Biochemist: The starting design is an 88-residue minibinder against TrmB, a sugar-specific transcriptional regulator from Halobacteria.

The target sequence, possibly a single domain, is: MDEETRAVLEEMPPSAKLVYKTLEYEGPLTQGELATESLLPSRTVRYALTTLTEEGVIEERLHIQDARKRLYSLSSEEHATADSDIAVDEPS

The binder starts as: SNEYIEKMEKKVEERAKDDPVLKRFLKKSKKVRKELERVLGKKKGLSEDEVEDIYYDVFISVLANVLVLGTDPDESFDKIAEEYIKSQ

How does it sit?

Structural biologist: Binder helix 3 lies across the target's helical residues P14, K17, L18 and K21. Helix 1 meets the target's L39, L40 and P41 loop and forms salt bridges to E26 and E37. All structures and binding changes here are computed by a model that evaluates predicted interfaces, not measured.

Biochemist: What happens with Y4P+L63M+L69I?

Structural biologist: Binder Y4 covers that target loop, L63 touches target L18, and L69 touches target E10 and K17. Predicted binding is greatly reduced, and no reliable pose emerges. Proline may disturb helix 1 while removing the ring, but the edits are not separated.

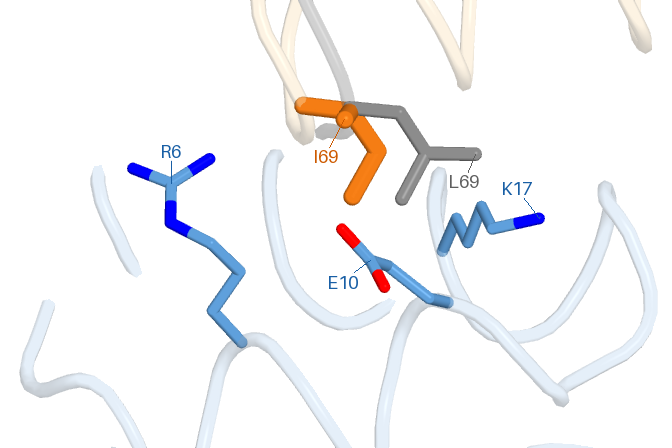
L69I is shown by target R6, E10 and K17, with the old side chain gray, the new one orange and target residues blue. Dashes in these pictures mark polar contacts in a single prediction; a bond that most other predictions lack is treated as absent in the text.

Biochemist: What about S61A, where the helix 3 serine rests on target P14?

Structural biologist: It is predicted to boost binding, giving the best design so far. Alanine keeps the same contact, and probably suits the nonpolar proline ring better than a hydroxyl does, while also favoring the helix.

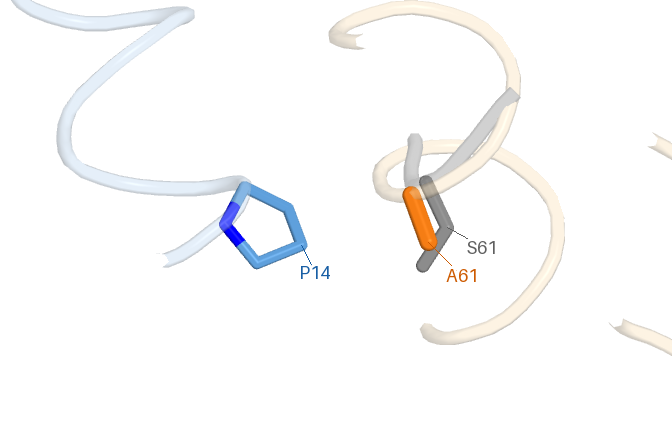
S61A is shown beside target P14.

Biochemist: With that carried forward, what does K11R do in helix 1?

Structural biologist: The lysine forms salt bridges with target E26 and E37, hydrogen-bonds to the E37 backbone and touches L39. Predicted binding is essentially unchanged, so the edit is dropped. Arginine keeps the backbone bond and L39 contact but loses the salt bridges, which suggests they are dispensable here.

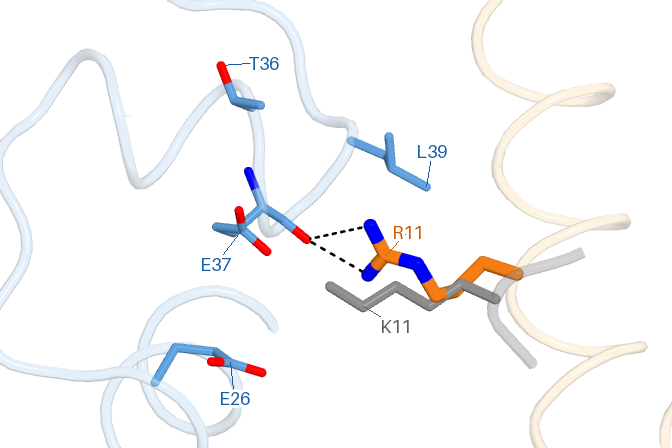
K11R is shown with target E26, T36, E37 and L39.

Biochemist: How does K23R+I60Y+S87A fare?

Structural biologist: Only I60, in helix 3, has steady target contacts, with L18 and L40. The variant is far inferior by the score. Tyrosine additionally reaches target P14 and S15, but binder K7 and Y56 lose their contacts with target L39, and binder R15 leaves target Y25. The bulky ring may push its neighbors out of place.

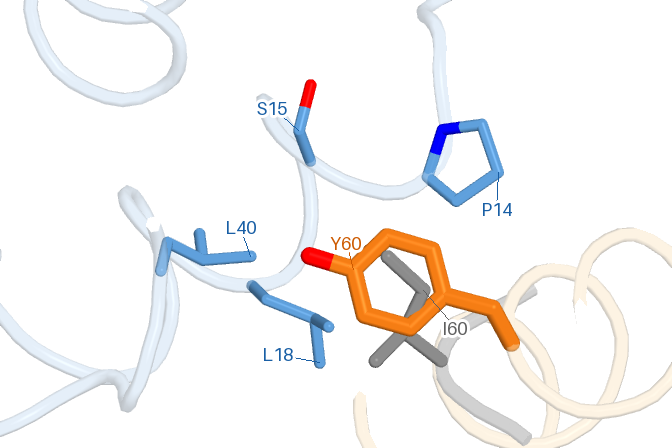
I60Y is shown among target P14, S15, L18 and L40.

Biochemist: And M8Q+Y56F+I60V+A61I?

Structural biologist: Binder M8 in helix 1 touches target L39, whose backbone hydrogen-bonds with Y56 in helix 3. I60 meets target L18 and L40, and A61 meets target P14. The set is predicted to diminish binding sharply. Q8 and I61 keep their partners, but phenylalanine lacks the bonding hydroxyl, valine no longer reaches L40, and binder Y4 loses target L40 and P41. A poorer fit to the loop is plausible, though no single edit can be blamed.

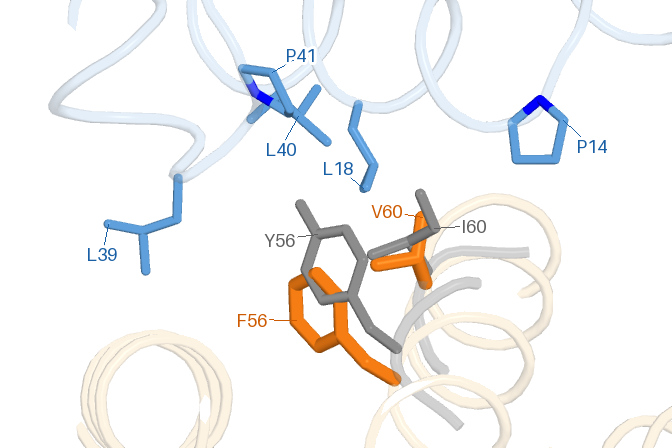
I60V and Y56F are shown with target P14, L18, L39, L40 and P41.

Biochemist: What comes of K11R+I54V+I60L?

Structural biologist: K11 still engages target E26, E37 and L39, and I60 target L18 and L40, while I54 in helix 3 has no steady contact. Predicted binding is improved, and all three edits are kept. Arginine behaves as before, and L60 only grazes target P14, L18 and L40. Since K11R alone is neutral, the gain presumably involves the helix 3 edits, but the contacts do not explain it.

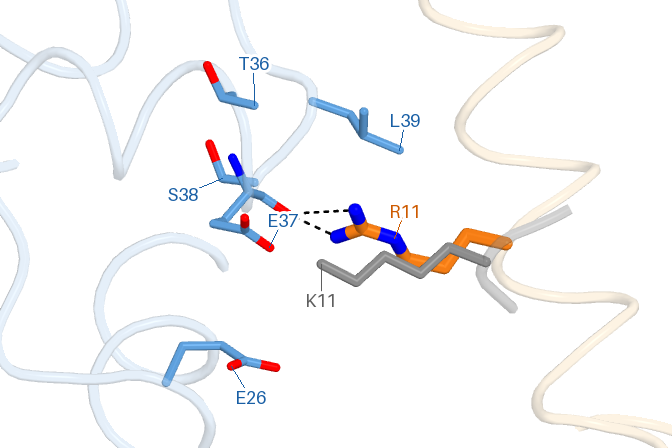
K11R is shown near target E26, T36, E37, S38 and L39.

Biochemist: From there, what about Y4K+R11L+A64G?

Structural biologist: Y4 covers the target loop, R11 holds target E37 and L39, and A64 in helix 3 nestles among target P14, K17 and L18. The combination is predicted to be very harmful, with no dependable placement of the binder. Losing a ring, a hydrogen-bonding side chain and a snug methyl group could each contribute.

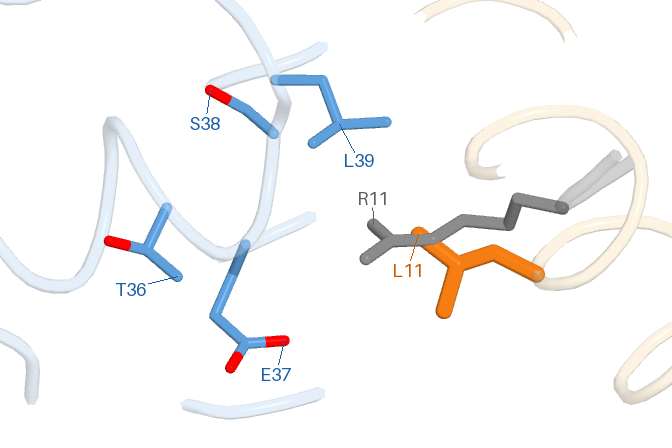
R11L is shown with target T36, E37, S38 and L39.

Biochemist: Binder Y84 in helix 4 has no lasting target contact. What does Y84A do?

Structural biologist: It is predicted to be harmless, but brings no gain and is not kept. Alanine makes no steady contact either, so this ring seems unnecessary for the interface.

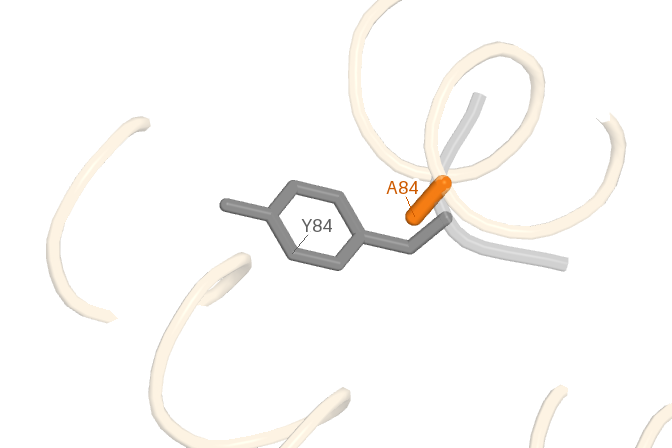
Y84A is shown with no target residue close enough to draw.

Biochemist: How about I5L+K10E+E48D+S87A?

Structural biologist: I5 and K10 lie in helix 1, E48 in helix 3 and S87 in helix 4, none steadily touching the target. The variant is superior by the score and becomes the best design so far. The new residues also lack steady contacts, so the interface offers no explanation. Altered charge or helix stability might matter.

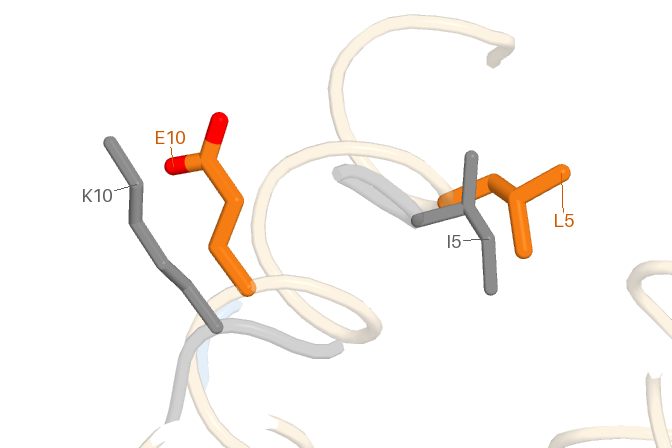
I5L and K10E are shown with no target residue near enough to draw.

Biochemist: On that design, what follows from R33K+L60I+A61S+N65D?

Structural biologist: R33 in helix 2 has no steady contact. L60 grazes target P14, L18 and L40, A61 rests on P14, and N65 in helix 3 brushes target K17. Predicted binding is about the same, and the edits are left behind. I60 settles on L18, S61 stays on P14, and D65 forms a salt bridge with K17. That bridge might offset the return to serine.

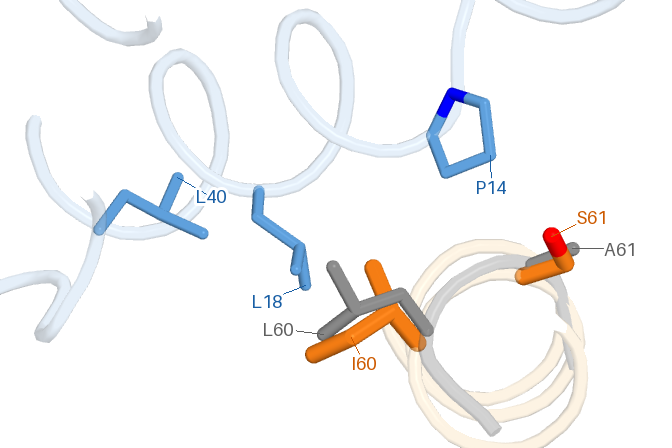
L60I and A61S are shown with target P14, L18 and L40.

Biochemist: What does A64D do, given that the alanine sits against target P14, K17 and L18?

Structural biologist: It is predicted to diminish binding severely, and the model cannot place the binder reliably. Despite the nearby lysine, the site probably lacks room for a larger side chain, and burying a charge is costly.

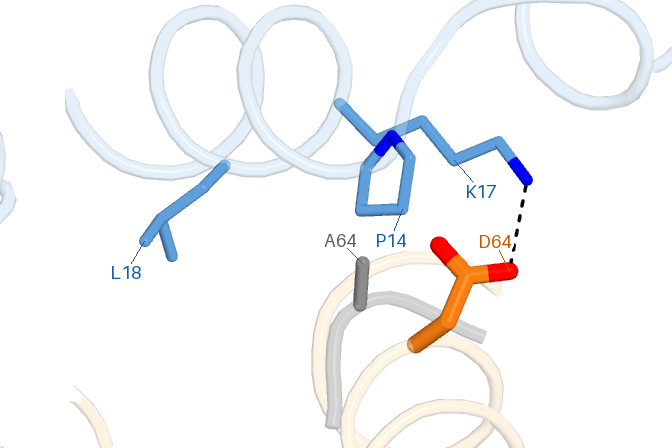
A64D is shown among target P14, K17 and L18.

Biochemist: And V68M, where the helix 3 valine contacts target L9, K17 and K21?

Structural biologist: Predicted binding is much reduced. Methionine keeps those partners and adds target M1 and Y20, while binder N65 gains a hydrogen bond to K17. These contacts do not explain the loss, though compact valine may fit better than a long, flexible chain.

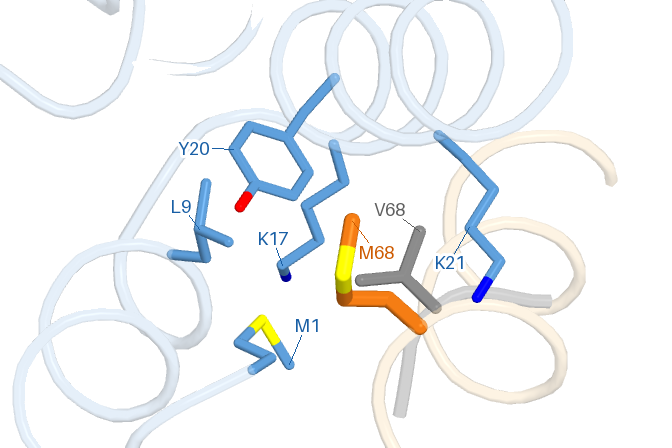
V68M is shown with target M1, L9, K17, Y20 and K21.

Biochemist: What happens with V54I+A61S+L69N?

Structural biologist: V54 has no steady contact and A61 touches target P14. L69 lies against target R6, E10 and K17, and its backbone hydrogen-bonds to R6. This trial is predicted to be strongly harmful. S61 stays on P14, while N69 touches E10 and hydrogen-bonds to K17 but loses R6, which now bonds to the backbone of binder V68. Leucine may better cover the carbon stems of those charged side chains, although the other edits could share the blame.

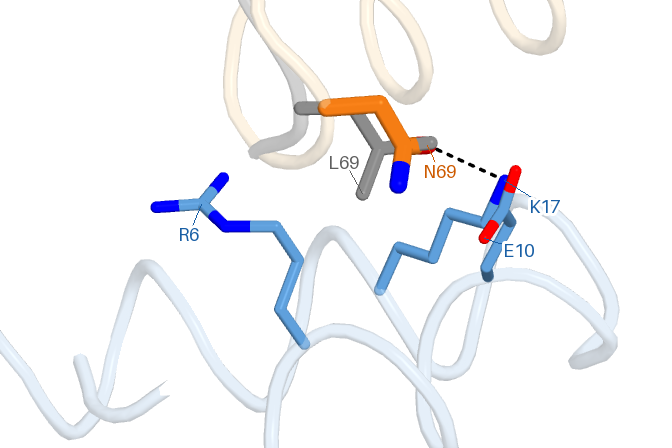
L69N is shown beside target R6, E10 and K17.

Biochemist: How does Y4I fare, replacing the ring over target L39, L40 and P41?

Structural biologist: It is inferior by the score. Isoleucine only brushes L39, although binder L67 gains contact with target K21. The broad aromatic ring probably spans the loop in a way that a shorter branched chain cannot.

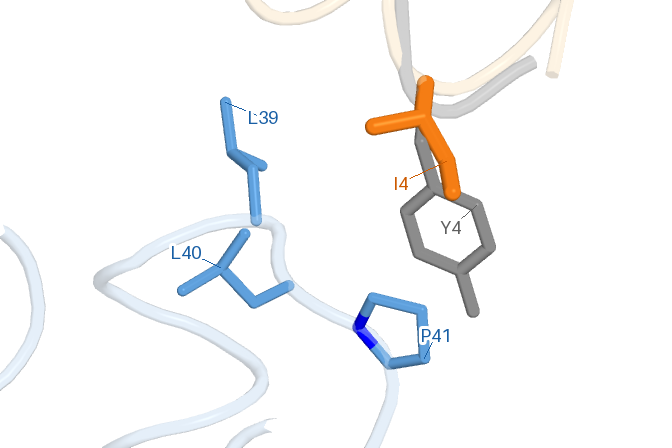
Y4I is shown with target L39, L40 and P41.

Biochemist: What about M8Y+A61Q+V68P+L69M?

Structural biologist: M8 touches target L39 and A61 target P14, while V68 and L69 together cover target R6, L9, E10, K17 and K21. Predicted binding is drastically reduced, with no trustworthy pose. Proline may distort helix 3 and glutamine may crowd P14, but neither is isolated.

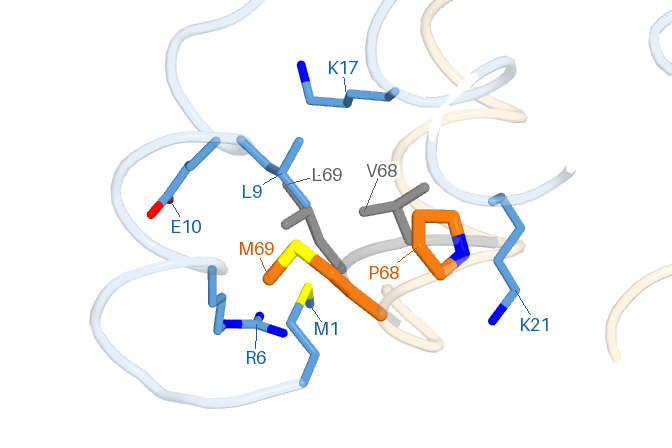
V68P and L69M are shown with target M1, R6, L9, E10, K17 and K21, with the variant laid onto the earlier design's pose.

Biochemist: And A64I, at the alanine among target P14, K17 and L18?

Structural biologist: It is predicted to be highly harmful, and no convincing pose results. Since both nonpolar isoleucine and charged aspartate fare badly, size is the likely shared problem.

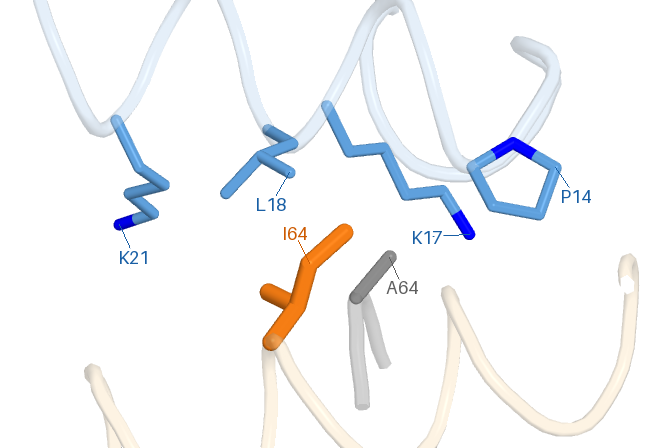
A64I is shown with target P14, K17, L18 and K21.

Biochemist: Which design is best overall?

Structural biologist: The one carrying I5L+K10E+K11R+E48D+I54V+I60L+S61A+S87A. It is far superior to the start by the score, with a confidently predicted interface.

Its sequence is: SNEYLEKMEERVEERAKDDPVLKRFLKKSKKVRKELERVLGKKKGLSDDEVEDVYYDVFLAVLANVLVLGTDPDESFDKIAEEYIKAQ

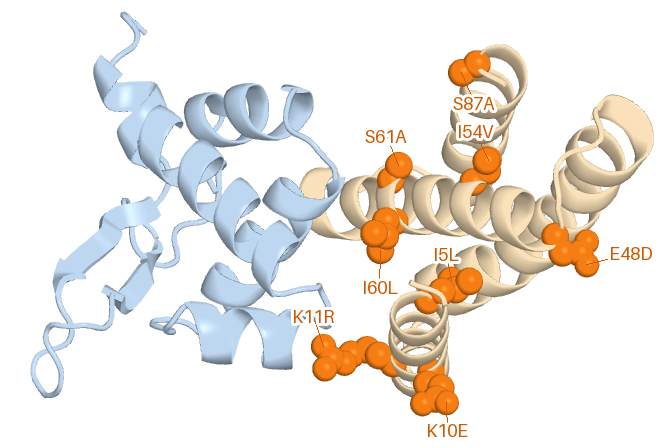
The whole final complex is shown with the target pale blue, the binder pale orange and side chains that differ from the start as orange spheres.

Biochemist: So what does this target want from a binder?

Structural biologist: The predictions favor closely fitting nonpolar side chains on helix 3: alanine at 61 against target P14, alanine at 64 among target P14, K17 and L18, and valine at 68 against target L9, K17 and K21. Leucine at 69 covers target R6, E10 and K17, though it is only ever changed alongside other edits. On helix 1, they favor tyrosine at 4 across the target loop, supported by M8 on target L39 and either lysine or arginine at 11 bonding to the target's E37 backbone.

They disfavor larger residues at 64, methionine at 68 and isoleucine at 4. Combined edits also caution against helical prolines, tyrosine at 60 and bulk at 61. Extra contacts alone do not ensure better predicted binding.